Q: Which surface of the target, a clostridial PilT domain protein, does this 69-residue minibinder cover? Here are the sequences.

Target: MGAAPKVVLDTNVIISALGWNGPERRVYELCMRGQIELCLCPAILEELLRVLEYPKFKFPRSHKAALVQDLLRIATLSEPDTAPDIVKEDPADNHLLACATAAQAQFLLTGDQHLLQLSRYGSTTICTAAVFLNPAPA

Starting binder: NEESLRLREEAEAVLRLGPSMSDEDIVRFIQRAIPIDMEVALELFARFSPRLPKPERYNILQSFVKQNQ

Backbone model:
């Protein structure tokens, strides 16, 4: 019996899971069931809260709060020491790498091409939600 | 409820006056809001977290997690 894999999700993966029925939602559901250990860090949660205030999310404010509260109930919070200066074009991507390191995450799930081009950061595998769910044969 | 309604009124004032408030006062208000009305606490945190020192942000996030355990 192995422990659930530790995974960091890009904010856009979380938003996709909440809005659309696809691989991001399937990953989110695994987190809610405890089959993935979702790892959060302050910068990721701050970004998520800010993005959910955008007008394009037409859910009532109480519904948005409930979604965030469900996430908070199951997530493990980590605090990174420093953000690396690896992806200079997008400092938010460096926060994801710092979070993955602090959480000792096995995976960082993202659709961001700058991060995907790295393929790996330390011991963390960087891939899309779709690839995570259906990895290439060894 | 009445406590939540009063808190929302106070939060509206904090949103307007936040630029003139100390970080300590903002943190104290958010921490007080958490057990009363989580929606208010999350909204204020989203607005003010970028200006708060890293240890204070982490403490608030820990309080969010604890409240929702």
């Amino acid at each position: 019996m192995g422990a659930a894999p530790k995974v960091v999700l890009d904010t856009n993966v979380i938003i996709s899971a909440l809005g659309w029925n696809g691989p991001e939602r399937r990953v989110y559901e695994l987190c809610m069931r405890g089959q993935i250990e979702l790892c959060l860090c302050p910068a990721i949660l701050e970004e998520l809260l800010r993005v959910l205030e955008y007008p394009k999310f037409k859910f009532p404010r109480s519904h948005k709060a409930a979604l965030v509260q469900d996430l908070l109930r199951i997530a493990t919070l980590s605090e990174p020491d420093t953000a690396p200066d690896i992806v200079k074009e997008d400092p938010a991507d460096n926060h994801l790498l710092a979070c993955a390191t602090a959480a000792q995450a096995q995976f960082l799930l993202t659709g961001d091409q700058h991060l995907l081009q790295l393929s790996r950061y330390g011991s963390t595998t960087i891939c899309t939600a779709a690839v995570f769910l259906n990895p290439a044969p060894a | 409820n009445e406590e939540s309604l009063r808190l929302r009124e106070e939060a509206e004032a904090v949103l307007r006056l936040g630029p003139s408030m100390s970080d300590e006062d903002i943190v104290r208000f958010i921490q007080r809001a958490i057990p009363i009305d989580m929606e208010v606490a999350l909204e204020l945190f989203a607005r003010f977290s970028p200006r708060l020192p890293k240890p204070e942000r982490y403490n608030i996030l820990q309080s969010f997690v604890k409240q929702n355990q």

A: A mostly helical face and a neighbouring strand, met chiefly by binder helices 3 and 4. Target P42, L45, L49, V68, L72 and L77 are nonpolar, with charged E46, R61 and E79 nearby. All structures and outcomes here are predictions, not measurements.

Q: The starting binder is our first baseline. True or false: with E39->L in helix 3, it binds about equally well.

A: False; predicted binding is worse. Leucine still touches target R61 and A65 but loses S62 and the salt bridge to R61. Binder D37 picks up that bridge, apparently without making up the loss.

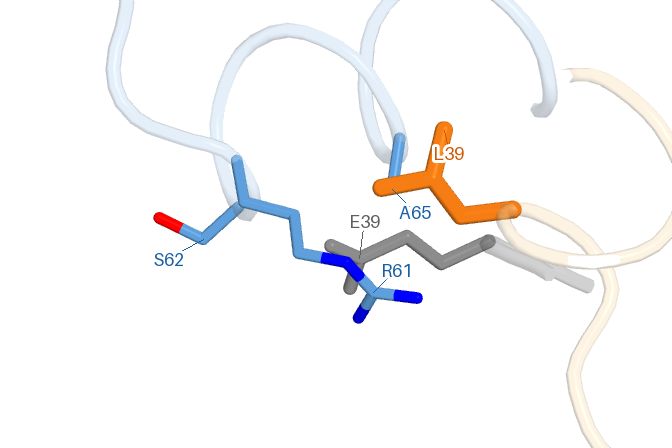
E39->L beside target R61, S62 and A65, with the old side chain gray, the new one orange and target residues blue. These views use one predicted model apiece and draw its polar contacts as dashes; the description keeps to bonds found in a majority of the models.

Q: Briefly, M38->H with E39->R, and binding?

A: They greatly impair it in the model, leaving no reliable pose. Binder M38 lay against target Q69, and arginine at 39 might repel target R61, but neither substitution is isolated.

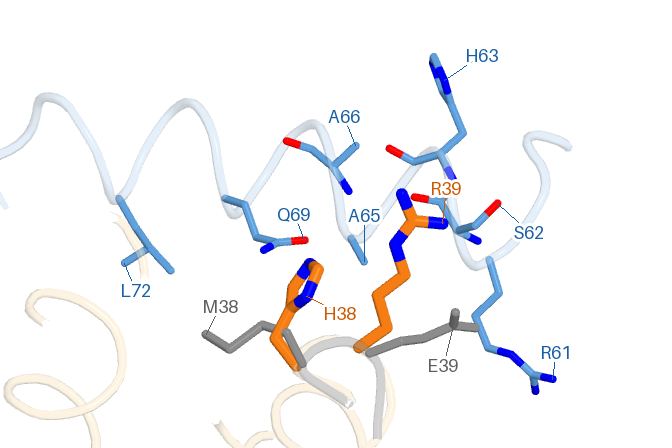
M38->H and E39->R overlaid on the earlier pose, near target R61, A65 and Q69.

Q: Is binding worse or better with L42->A?

A: Much worse, by prediction, with no trustworthy placement. This helix 3 leucine nestled against target L49, A65 and V68; alanine is probably too small to cover that nonpolar patch.

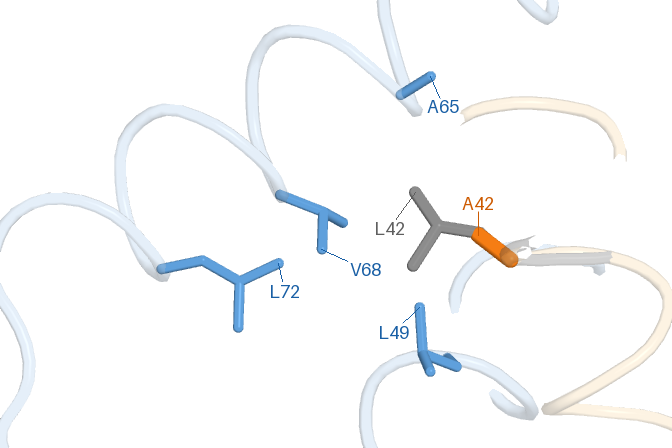
L42->A overlaid on the earlier pose, near target L49, A65 and V68.

Q: True or false: the design with S49->H and Y58->H roughly matches the baseline.

A: True, as computed, and the baseline stays. Binder position 49 only grazes the target either way. In helix 4, histidine 58 keeps target P42 but gives up L77 and E79, suggesting those tyrosine contacts are dispensable.

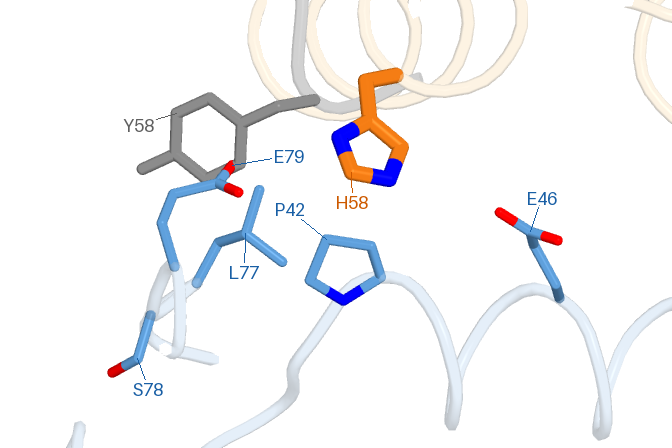
Y58->H with target P42, L77 and E79.

Q: What do M38->P and R57->Q do to binding?

A: They are predicted to impair it severely, and the pose becomes uncertain. Proline may distort helix 3, while glutamine cannot keep binder R57's salt bridge to target E46. Either could be responsible.

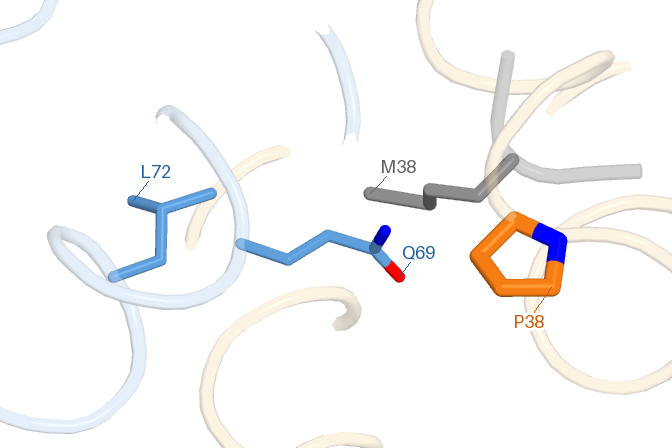
M38->P near target Q69 and L72.

Q: Worse or better with E39->D and F64->Y?

A: Far worse in the model, again without a dependable pose. Aspartate shortens the reach toward target R61, and tyrosine adds a polar hydroxyl to the ring that met target L72. Their effects cannot be separated.

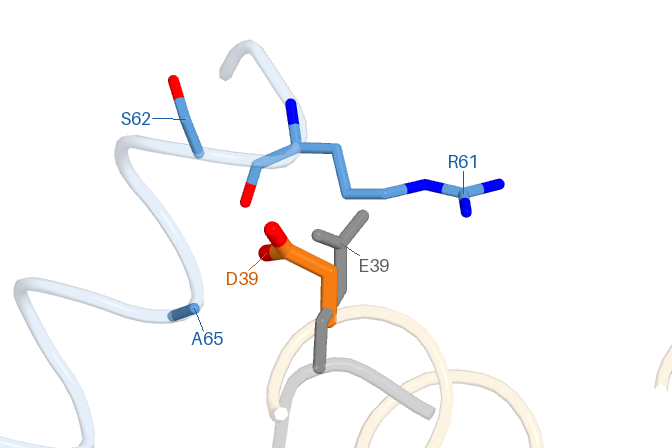
E39->D near target R61, S62 and A65.

Q: True or false: Q62->F leaves binding about equal.

A: False; predicted binding is far better. This helix 4 glutamine hardly reached target L77, whereas phenylalanine rests on P42, L77 and E79, probably burying an underused, largely nonpolar surface. This becomes the baseline.

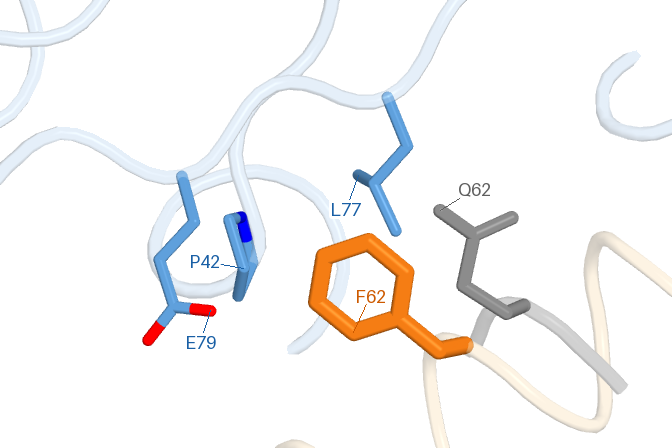
Q62->F with target P42, L77 and E79.

Q: Briefly, the effect of S49->A with F64->W?

A: A large predicted loss. Alanine 49 only brushes target E46. Tryptophan 64 adds target L72 to its L49 contact, but binder L42 loses that L49, and binder N68 loses its hydrogen bond to target Q69. The larger ring may displace its neighbours.

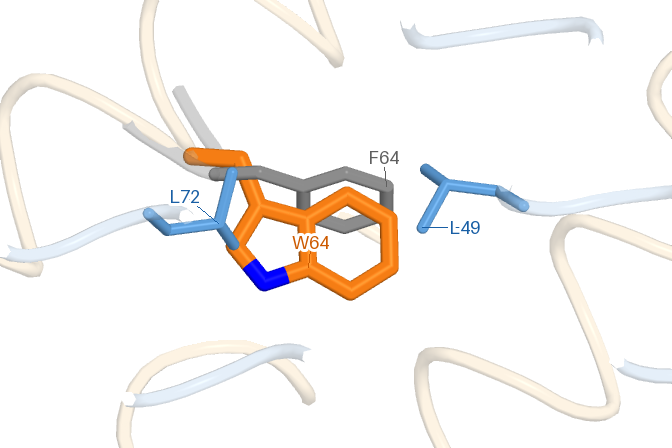
F64->W with target L49 and L72.

Q: Is binding worse or better with L42->V and Y58->D?

A: Better, the model says, and both enter the baseline. Valine keeps only target V68, and aspartate stays on target P42 near like-charged E79, which hardly explains a gain. Small shifts may help: binder M38 reaches target L72, binder A46 meets target R50, and binder S49 hydrogen-bonds to target E46.

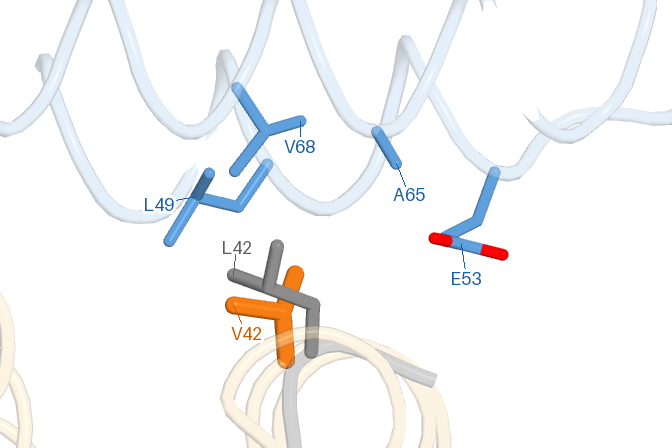
L42->V among target L49, E53, A65 and V68.

Q: True or false: E43->K with D58->L binds about like this baseline.

A: False; it is expected to bind far worse. Binder E43 formed a salt bridge with target R61, whereas lysine just skims target E53. Leucine 58 keeps target P42 and removes the charge conflict with E79, so the lost bridge is a plausible, unproven cause.

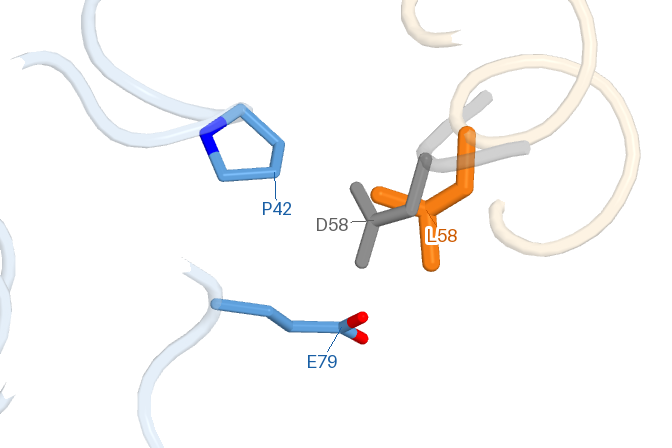
D58->L with target P42 and E79.

Q: How do S49->P and N68->S affect binding?

A: They impair it, by prediction. Proline loses binder S49's hydrogen bonds to target E46 and R50 and may strain helix 3. Serine 68 keeps asparagine's contact with target L72, so suspicion falls on proline.

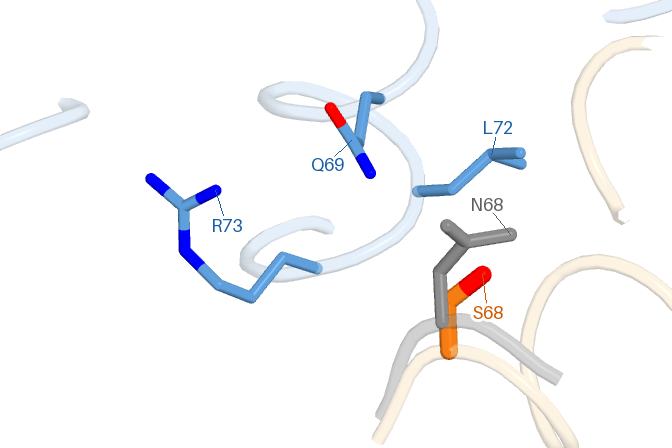
N68->S near target Q69, L72 and R73.

Q: Worse or better with V65->F in helix 4?

A: Worse, as modelled. Valine touched target L77, and phenylalanine adds A75 and T76. However, binder M38 loses target L72, binder V42 loses V68, and binder S49 loses its bond to E46. The extra bulk seems to unseat helix 3.

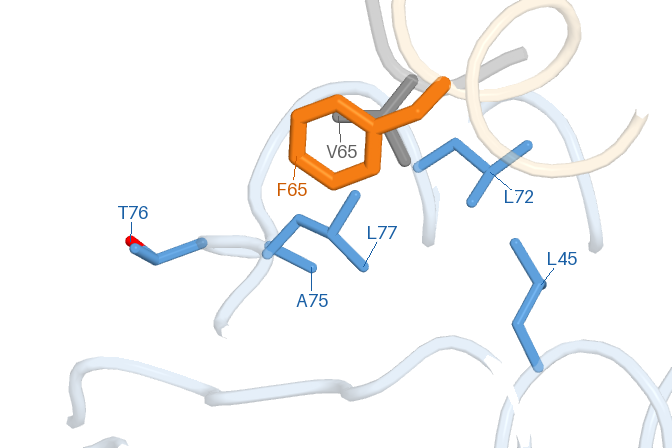
V65->F with target A75, T76 and L77.

Q: True or false: F62->W with N68->H makes little difference.

A: False; computed binding is far worse. Tryptophan retains target L77 but loses P42 and E79, while histidine adds target Q69 to L72. The bigger ring at 62 may fit poorly, though it is not tested alone.

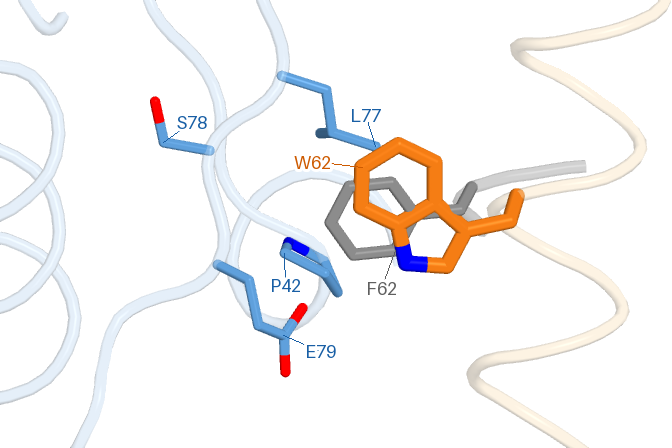
F62->W near target P42, L77 and E79.

Q: Briefly, L61->K and binding?

A: It sharply impairs predicted binding, and the pose changes. This helix 4 leucine sat on target P42, L45 and E46. Lysine instead meets L72 and L77 and hydrogen-bonds to the A75 backbone. Burying a charge at the original spot is probably too costly.

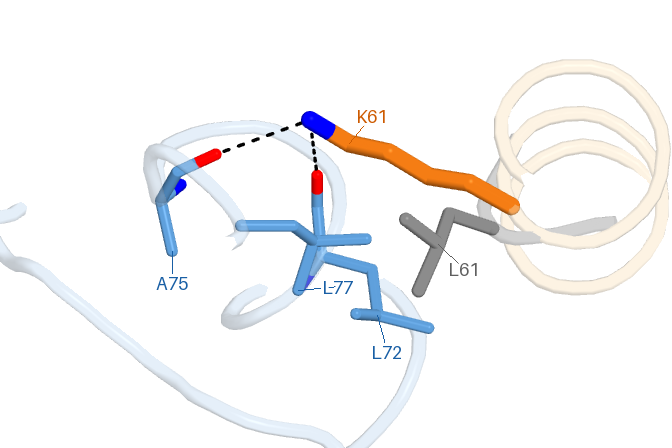
L61->K with the old binder overlaid on the new pose, near target L72, A75 and L77.

Q: Is binding worse or better with A46->E and S49->R?

A: Much worse, in the prediction. Alanine 46 touched target R50 and E53; glutamate keeps only E53, another acid. Arginine 49 trades serine's hydrogen bonds for packing on target E46 and like-charged R50. Repulsion could contribute at either position.

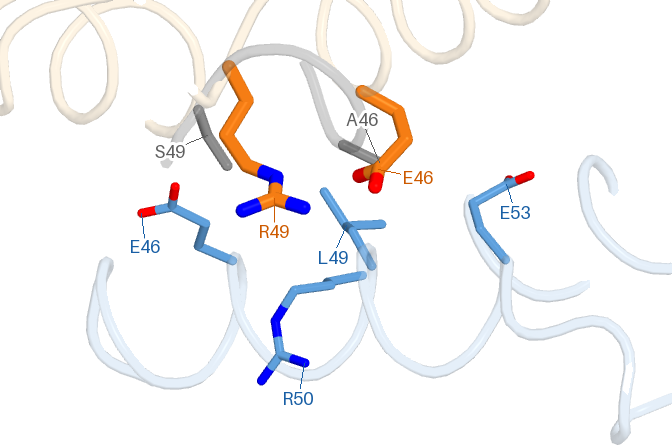
A46->E and S49->R with target E46, R50 and E53.

Q: True or false: A46->I with N68->S binds about as well as the baseline.

A: False; predicted binding is better, and both are kept. Isoleucine extends alanine's contacts with target R50 and E53 to L49 and Y54, and its backbone hydrogen-bonds to R50. Serine 68 still touches target L72. The broader packing is the likelier source, though neither substitution is isolated.

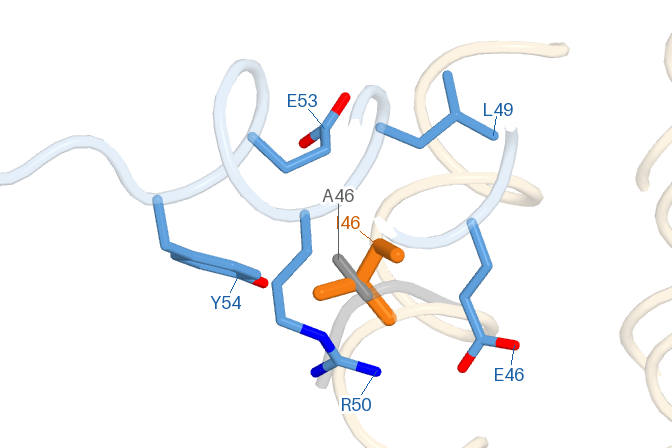
A46->I with target L49, R50, E53 and Y54.

Q: What do I46->F and R57->K do to binding?

A: They greatly weaken it in the model. Phenylalanine keeps target R50 and E53 but loses L49, Y54 and the backbone bond. Lysine preserves the salt bridge to target E46, although binder S49 stops bonding there. The flat ring may fit worse than branched isoleucine.

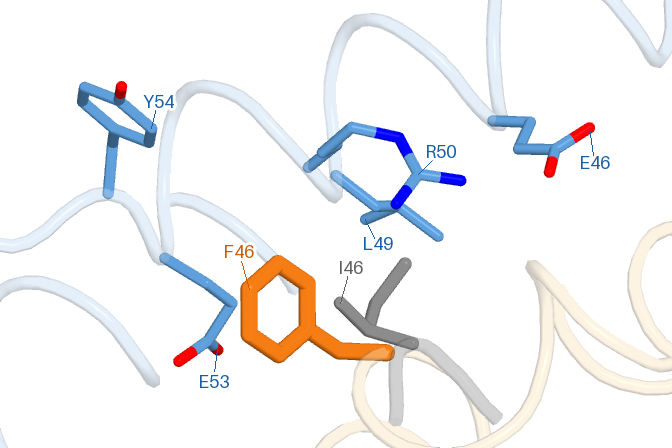
I46->F near target L49, R50, E53 and Y54.

Q: Which design is best overall?

A: The one carrying L42->V, A46->I, Y58->D, Q62->F and N68->S. It is predicted to bind far better than the start, with a confidently modelled interface.

Final binder: NEESLRLREEAEAVLRLGPSMSDEDIVRFIQRAIPIDMEVAVELFIRFSPRLPKPERDNILFSFVKQSQ

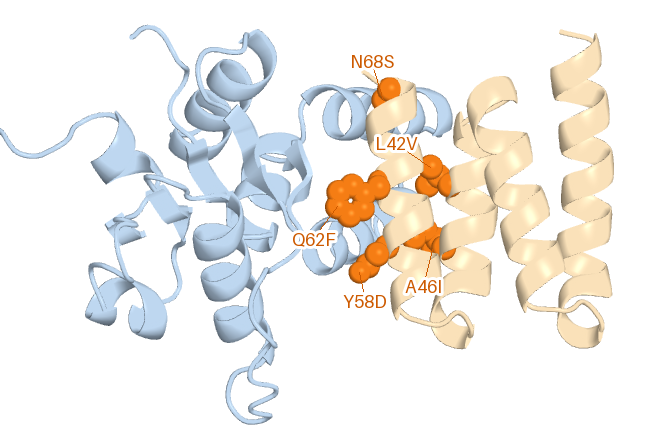
The final complex, with the target pale blue, the binder pale orange and the changed side chains as orange spheres.

Q: What does this target want from a binder?

A: The predictions favor nonpolar side chains of fitting size. In binder helix 4, that means L61 on target P42 and L45, F62 on P42 and L77, F64 on L49 and L72, and compact V65 on L77. In helix 3, it means I46 across target L49, R50, E53 and Y54, with valine or leucine at binder 42.

Around these, they favor binder R57 and S49 pairing with target E46, and keeping the glutamates at binder 39 and 43. Binder positions 58 and 68 accept small polar residues.

They disfavor leucine at binder 39, alanine at 42, lysine at 61 and phenylalanine at 65. Less certainly, since these came in pairs, avoid helix prolines, like charges facing each other, phenylalanine at 46 and tryptophan at 62 or 64.